Substitutions in a nanobody against a SUKH superfamily protein

The target was a SUKH superfamily protein from Cytophagales: MDKTWLEPWGVVSESQKAAIKNQLQAEITLYHPLFEEQLEPIGRSFASDDVLFLREGGKLAVVHLTWSGPGDDEYPLTEFFSTWSEFASKKMALDNLSY

Starting nanobody, numbered sequentially along the chain: QVQLVESGGGLVQAGGSLRLSCTASGRSISSMNTAWFRQAPGKEREFLATVLFDNGKKYYMDSVKGRFTISRDKGKNTVYLQMDSLKPEDTAVYYCTALDKAREGKLYWGQGTQVTVSS

Backbone model:
């Protein structure tokens, strides 16, 4: 993916993807908005437990993984973005300004 | 207490250039991370570029990389956005932002300056 990342955000390495996918599945319950969605981890914050997932149709979600057991209808906390520009403007740039 | 005032906007023909200025008061830009955003009518606010105070690292969105340059003049307490090769799609209100980590991470916004690019 030919995208510009702003610290503390960066690309998820191939070695990290399996662990992140497994943890997401462990935390997502049938009441969560992401239940049964096809999700690919593409980025992560190195200052938090936030992971950026690619959703169907080029949409995006940032999930704050707890690295704990199953969540509920509220947890893991999730933010949705329709485009890369929306993620960059509403999340990544603000995280960078505060980093 | 911190105020940011943008200037340098105006009407320019496509292919032209403008330099926007953002002058800070109440706090030194040497102590703040600063950025430029823009918002076109009916669209969401869009991040463009940032410069970090501690190491001077600069970041640009792909849509403006190579055309826009962020810079600072610490003596004038001013952040600039040099905009070259302007396109009608760059028409927007441009906002300067700053974050002072030493003051509980408060985010400050200017009032904006209008840039209009005619074909």
């Amino acid at each position: 993916m030919d995208k510009t990342w702003l610290e503390p955000w960066g690309v998820v390495s191939e070695s990290q993807k399996a662990a992140i996918k497994n943890q997401l599945q462990a935390e997502i319950t049938l009441y969560h908005p992401l239940f049964e969605e096809q999700l690919e981890p593409i980025g992560r914050s190195f200052a938090s437990d936030d992971v950026l997932f690619l959703r169907e149709g080029g949409k995006l979600a940032v999930v704050h993984l707890t690295w704990s057991g199953p969540g509920d209808d509220e947890y893991p906390l999730t933010e949705f973005f329709s485009t890369w520009s929306e993620f960059a403007s509403k999340k990544m740039a603000l995280d960078n300004l505060s980093y | 207490q911190v105020q940011l005032v943008e200037s340098g906007g105006g009407l320019v023909q496509a292919g032209g250039s403008l330099r926007l200025s953002c002058t800070a008061s109440g706090r030194s830009i040497s102590s703040m991370n600063t950025a430029w955003f823009r918002q076109a009518p009916g669209k969401e606010r869009e991040f463009l570029a940032t410069v970090l105070f501690d190491n001077g690292k600069k970041y640009y969105m792909d849509s403006v990389k190579g055309r826009f340059t962020i810079s600072r003049d610490k003596g004038k307490n001013t952040v600039y956005l040099q905009m070259d090769s302007l396109k009608p799609e760059d028409t927007a209100v441009y906002y300067c932002t700053a974050l002072d980590k030493a003051r509980e991470g408060k985010l400050y916004w200017g009032q904006g300056t209008q840039v209009t690019v005619s074909s």

All structures and changes in binding came from computation, not experiment.

1. L52F and Y59L were introduced into CDR2 of the starting nanobody, and the mutant ranked far lower. Binder L52 had only grazed target N96, but binder Y59 had rested against target L6 and hydrogen-bonded to target E7. Leucine has neither tyrosine's ring nor its hydroxyl, a possible cause of the decline, although the mutant could not be placed reliably on the target. The starting design remained the current lead.

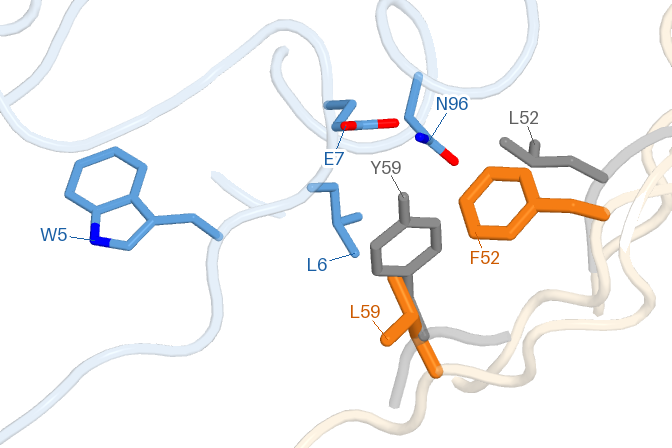
Y59L and L52F are shown near target L6, E7 and N96, with old side chains gray, new ones orange and target residues blue. Here and below, any dashes link polar atoms that lie close in one sampled model; a bond that most other predictions lack is treated as absent in the text.

2. The CDR3 pair T97G and L99I was predicted to be very damaging. Binder T97 had lain at the edge of target L97, while binder L99 had pressed against target L97 and S98. No dependable complex emerged. Glycine's flexibility or isoleucine's branch next to the backbone may have disturbed the base of the loop.

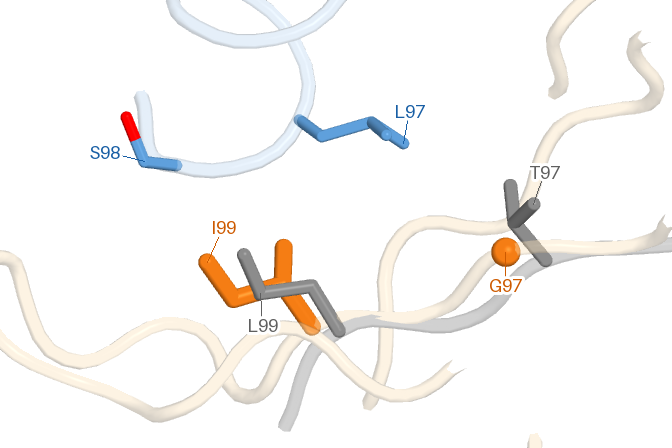
L99I and T97G are shown with target L97 and S98.

3. Combining L99I with K101V was computed to be unfavorable. Binder I99 kept leucine's contacts with target L97 and S98. Binder V101 still met target S98, but lost lysine's contact with target Y99 and the hydrogen bond to its backbone. Valine was perhaps too short to reach the end of the target chain.

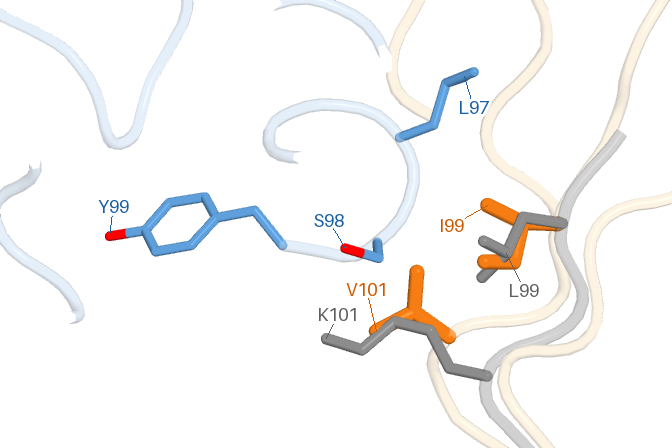
K101V and L99I appear beside target L97, S98 and Y99.

4. T50Y with L107D was expected to hurt greatly. Binder T50 had brushed target N96 and L97, and binder L107 had brushed target L94 and L97. The mutant's placement was uncertain, but a bulky ring may have crowded the interface, and aspartate would be a poor neighbor for two leucines.

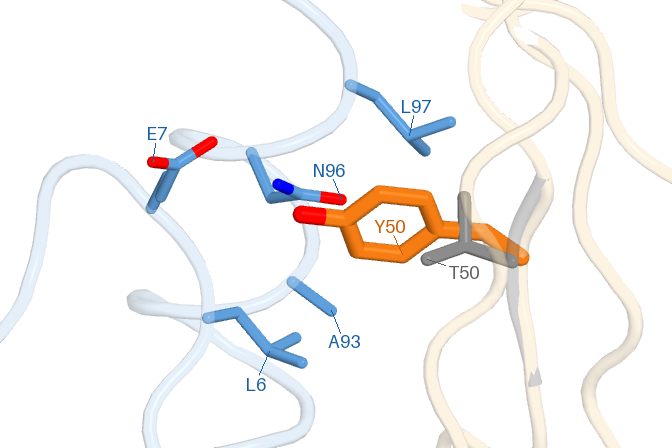
T50Y is overlaid on the earlier pose near target A93, N96 and L97.

5. The mutant carrying K57F and Y59K ranked much lower than the current lead. Binder K57 had made marginal contact with target E7, one of the partners of binder Y59. No trustworthy arrangement was found. As in mutant 1, removing the aromatic ring beside target L6 may have mattered.

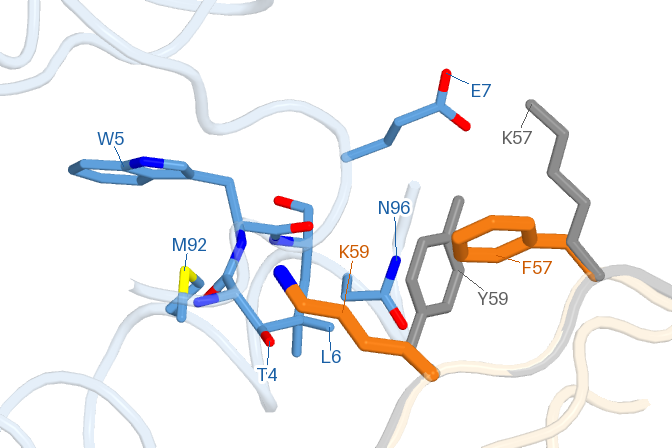
Y59K and K57F are superimposed on the earlier pose beside target L6 and E7.

6. Together, T34M and L99V were predicted to be tolerated, with the rank about unchanged. Binder M34 skimmed target L97 as threonine had. The smaller binder V99 gave up target S98 but held target L97, suggesting that the hydrophobic contact was the more important of the two. The pair was not carried forward.

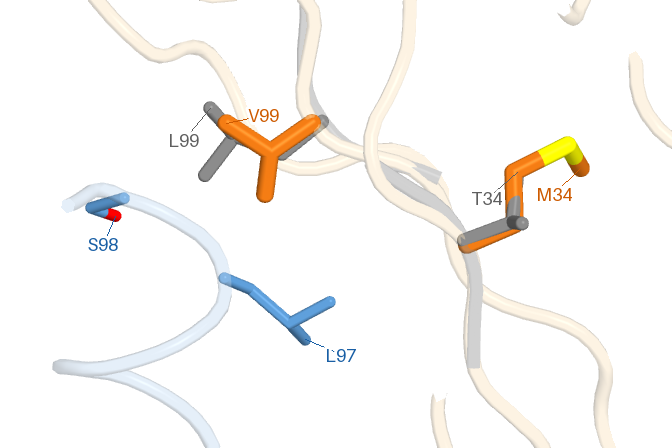
L99V and T34M are drawn with target L97 and S98.

7. N33I and T97V were computed to be strongly unfavorable as a pair. Binder N33, in CDR1, had both leaned on target L97 and hydrogen-bonded to its backbone, whereas binder T97 had scarcely reached it. Isoleucine's side chain cannot form that bond, a plausible explanation, though there was no reliable complex to confirm it.

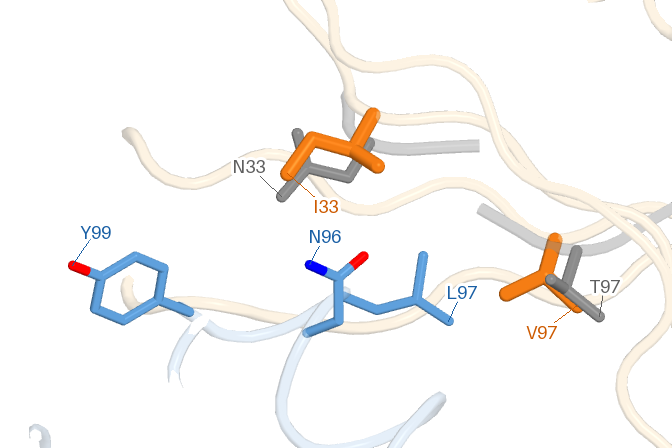
N33I and T97V appear near target N96, L97 and Y99.

8. With A35R and K101H, the nanobody ranked far lower. Binder A35 had sat against target L97, and binder K101 had engaged target S98 and Y99. The new contacts could not be assigned. Arginine may not have fitted in alanine's space, and histidine lacks lysine's reach.

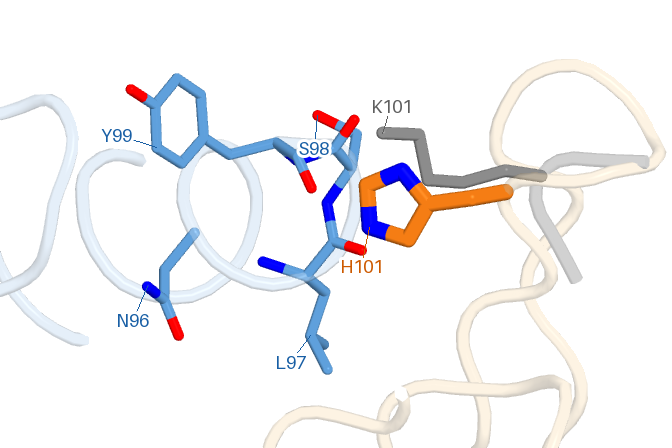
K101H is overlaid on the earlier pose with target L97, S98 and Y99.

9. T97E plus L107D was predicted to be severely damaging. Both original binder residues had bordered target L97, and binder L107 had also approached target L94. The mutant gave no convincing complex, possibly because two carboxylates would be costly to strip of water beside this nonpolar patch.

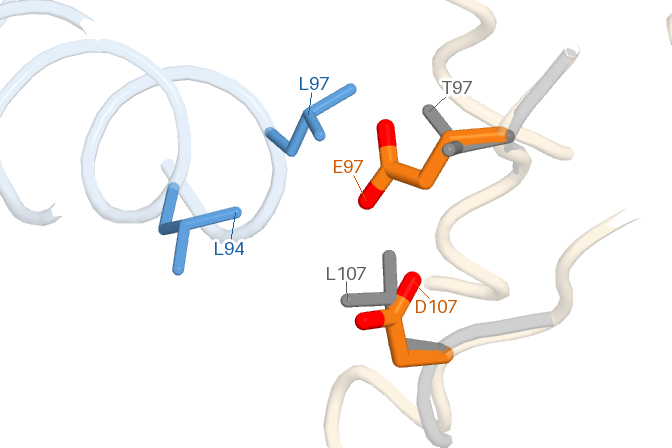
L107D and T97E are placed on the earlier pose near target L94 and L97.

10. Introducing N33P and K101G was expected to hurt substantially. Binder N33 and K101 had hydrogen-bonded to the target backbone at L97 and Y99, respectively. Neither proline nor glycine has a polar side chain, and both can alter loop shape, which may explain why the mutant's position was unresolved.

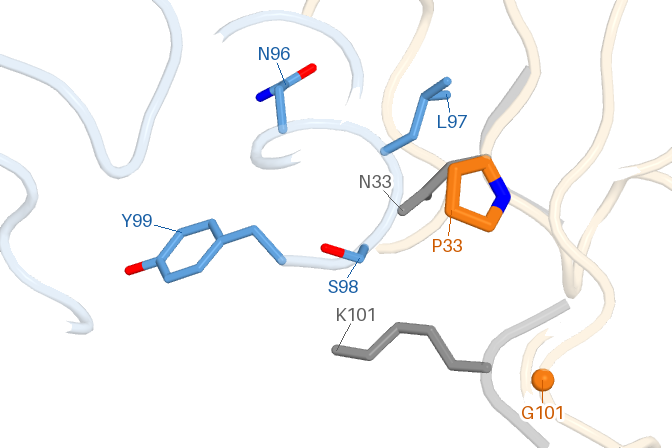
N33P and K101G are superimposed on the earlier pose beside target L97, S98 and Y99.

11. The combination of N33I and L107I ranked far below the current lead. No reliable binding geometry was obtained. The substitution at binder 107 kept a hydrophobic residue at a peripheral site, so suspicion again fell on losing the bond from binder N33 to target L97, although its effect was not isolated.

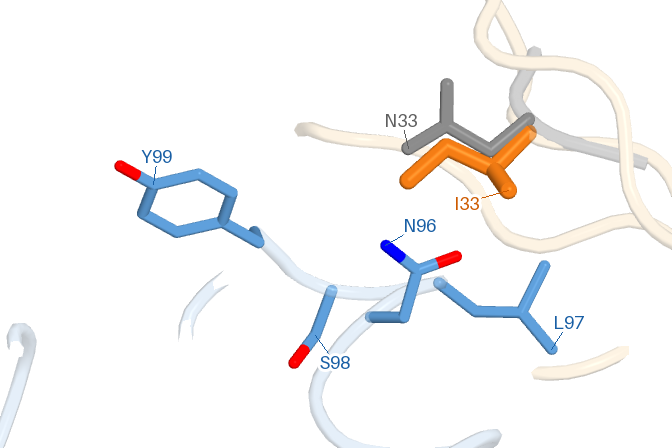
N33I is overlaid on the earlier pose near target N96 and L97.

12. L52N with L99V was predicted to be advantageous, and this mutant became the current lead. Binder N52 grazed target N96 as leucine had, and binder V99 again retained target L97 while releasing target S98. A polar residue may have suited the interface rim, but the contacts at these two positions did not explain the gain.

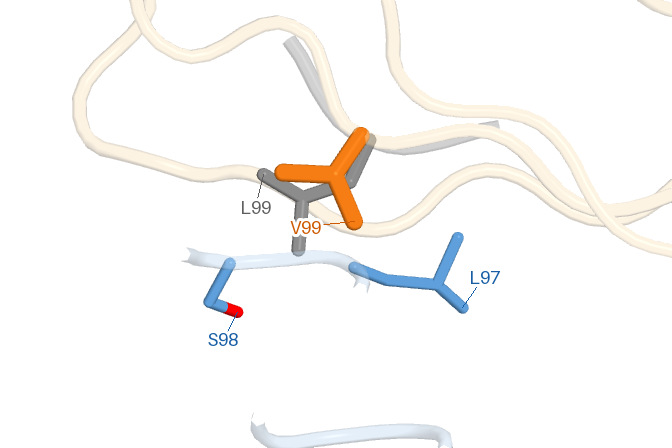
L99V is shown beside target L97 and S98.

13. Adding T34G and N52D to the current lead was computed to be unfavorable. Binder G34 stayed in marginal contact with target L97, but binder D52 had no consistent partner in place of target N96. The unchanged binder N33 also lost its hydrogen bond to the backbone of target L97, perhaps because the adjacent glycine loosened CDR1.

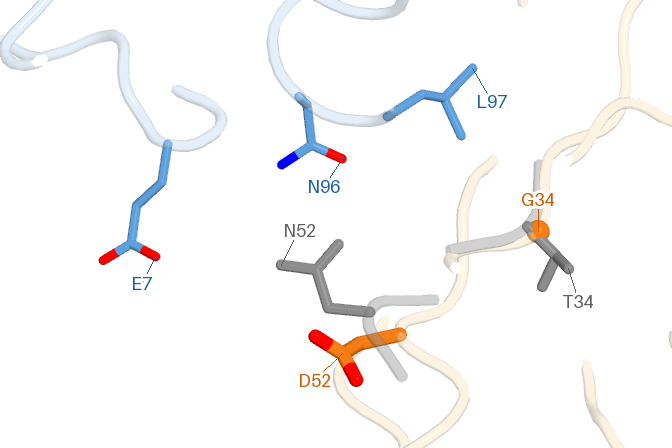
T34G and N52D appear with target E7, N96 and L97.

14. A mutant bearing A35P and Y59E ranked much lower. In the current lead, binder A35 had met target L97, and binder Y59 had lain across target T4 and L6. The mutant could not be positioned with confidence. Proline may have distorted the backbone, while glutamate would offer little of tyrosine's broad packing surface.

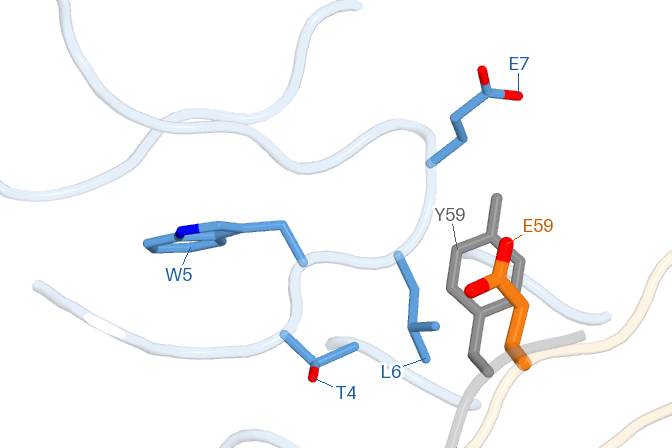
Y59E is drawn near target T4, W5, L6 and E7.

15. N33D together with Y59F was predicted to be highly damaging. Binder F59 preserved the contacts with target T4 and L6. Binder N33 had hydrogen-bonded to the backbones of target N96 and L97 in the current lead, but D33 made neither bond and only skimmed L97. Aspartate cannot donate a hydrogen bond as an amide does, making it the likelier cause. Elsewhere, binder K101 moved its backbone bond from target Y99 to N96, binder K101 and L107 settled against target L97, and binder M61 left target S85.

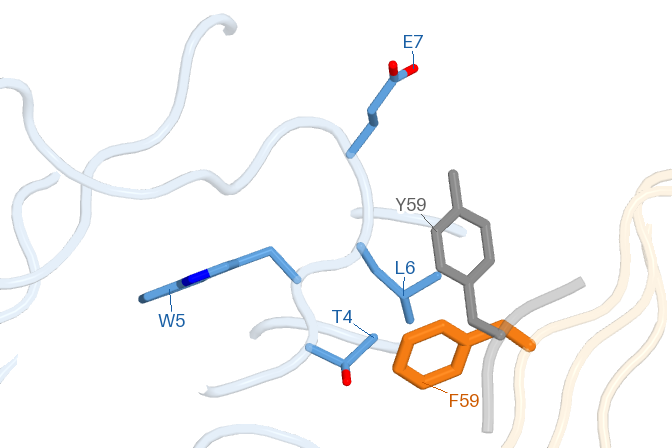
Y59F appears beside target T4, W5, L6 and E7.

16. The substitutions V99P and K101N were expected to hurt badly. Binder P99 still met target L97, but N101 lost lysine's hold on target Y99 and found no stable replacement. The disturbance appeared to spread: binder N33 lost its bond to target L97, and framework residues F37 and F47 parted from target S89 and L6, respectively. New contacts with target S89, N96 and L97 evidently did not compensate.

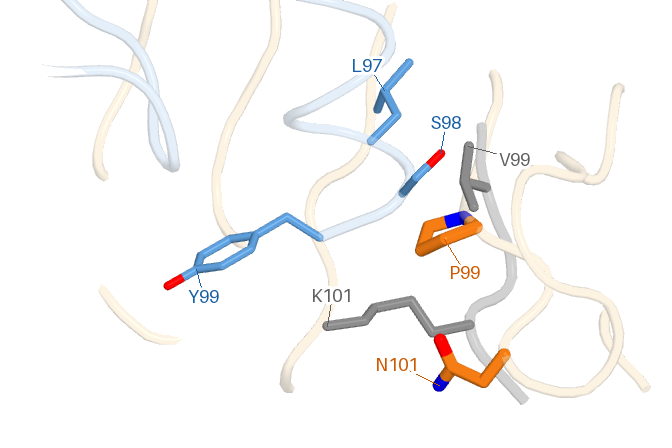
V99P and K101N are shown with target L97, S98 and Y99.

17. Pairing N33V with K101N was computed to be very unfavorable. The replaced binder residues had bonded to the target backbone at N96, L97 and Y99, and the mutant yielded no credible complex. Valine's lack of a polar group and asparagine's shorter reach may have undone both attachments.

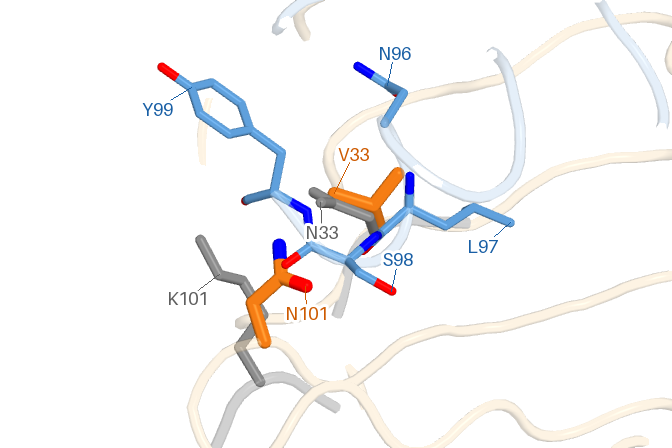
N33V and K101N are overlaid on the earlier pose near target N96, L97 and Y99.

18. With T34M and D54R, the mutant ranked higher and became the current lead. Binder 34 remained at the fringe of target L97, and neither residue at binder 54 contacted the target consistently. Binder K101, however, gained a hydrogen bond to the backbone of target S98. The benefit may have been indirect, through loop shape or overall charge, and could not be assigned to either substitution alone.

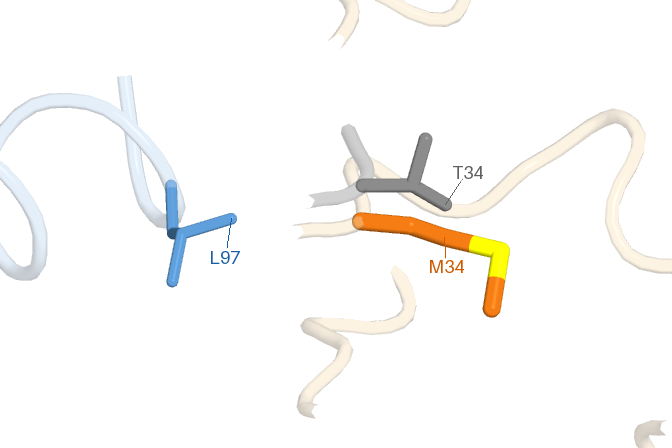
T34M is drawn beside target L97.

The best design was mutant 18, carrying T34M, L52N, D54R and L99V. It ranked far higher than the starting nanobody, and its interface was predicted with moderate confidence.

Final sequence: QVQLVESGGGLVQAGGSLRLSCTASGRSISSMNMAWFRQAPGKEREFLATVNFRNGKKYYMDSVKGRFTISRDKGKNTVYLQMDSLKPEDTAVYYCTAVDKAREGKLYWGQGTQVTVSS

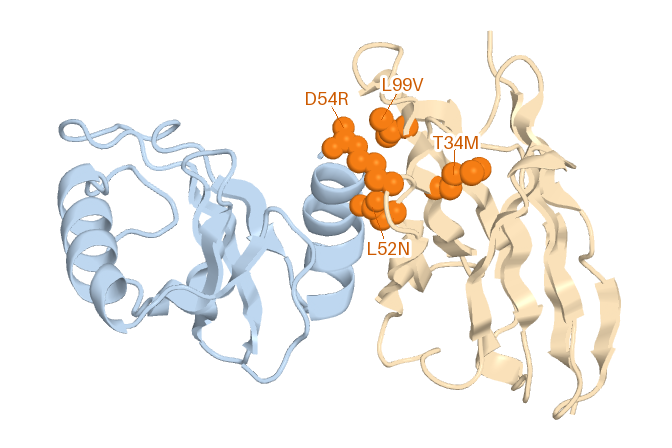
The whole final complex is shown with the target pale blue, the binder pale orange and the side chains that differ from the start as orange spheres.

The predictions favored a binder that surrounded target L97 with compact side chains and hydrogen-bonded to the nearby backbone. On the binder, this meant an amide at 33, a small residue such as alanine at 35, valine or leucine at 99, and a long lysine at 101 reaching target S98 or Y99. An aromatic ring at binder 59 appeared to suit target L6. The binder framework, which was never varied, supplied the rest: F37 against target S89, F47 against target L6, A88, S89 and A93, M61 against target S85 and A88, and E44 in a salt bridge with target K90.

Predicted gains came with substitutions mostly at or beyond the rim of this interface. Because substitutions were made in pairs, the warnings for single positions remained inferences. The predictions argued against replacing binder N33, shortening binder K101, removing the ring at binder 59, and bringing bulky or acidic side chains close to target L97. Every mutant that introduced glycine or proline also ranked lower.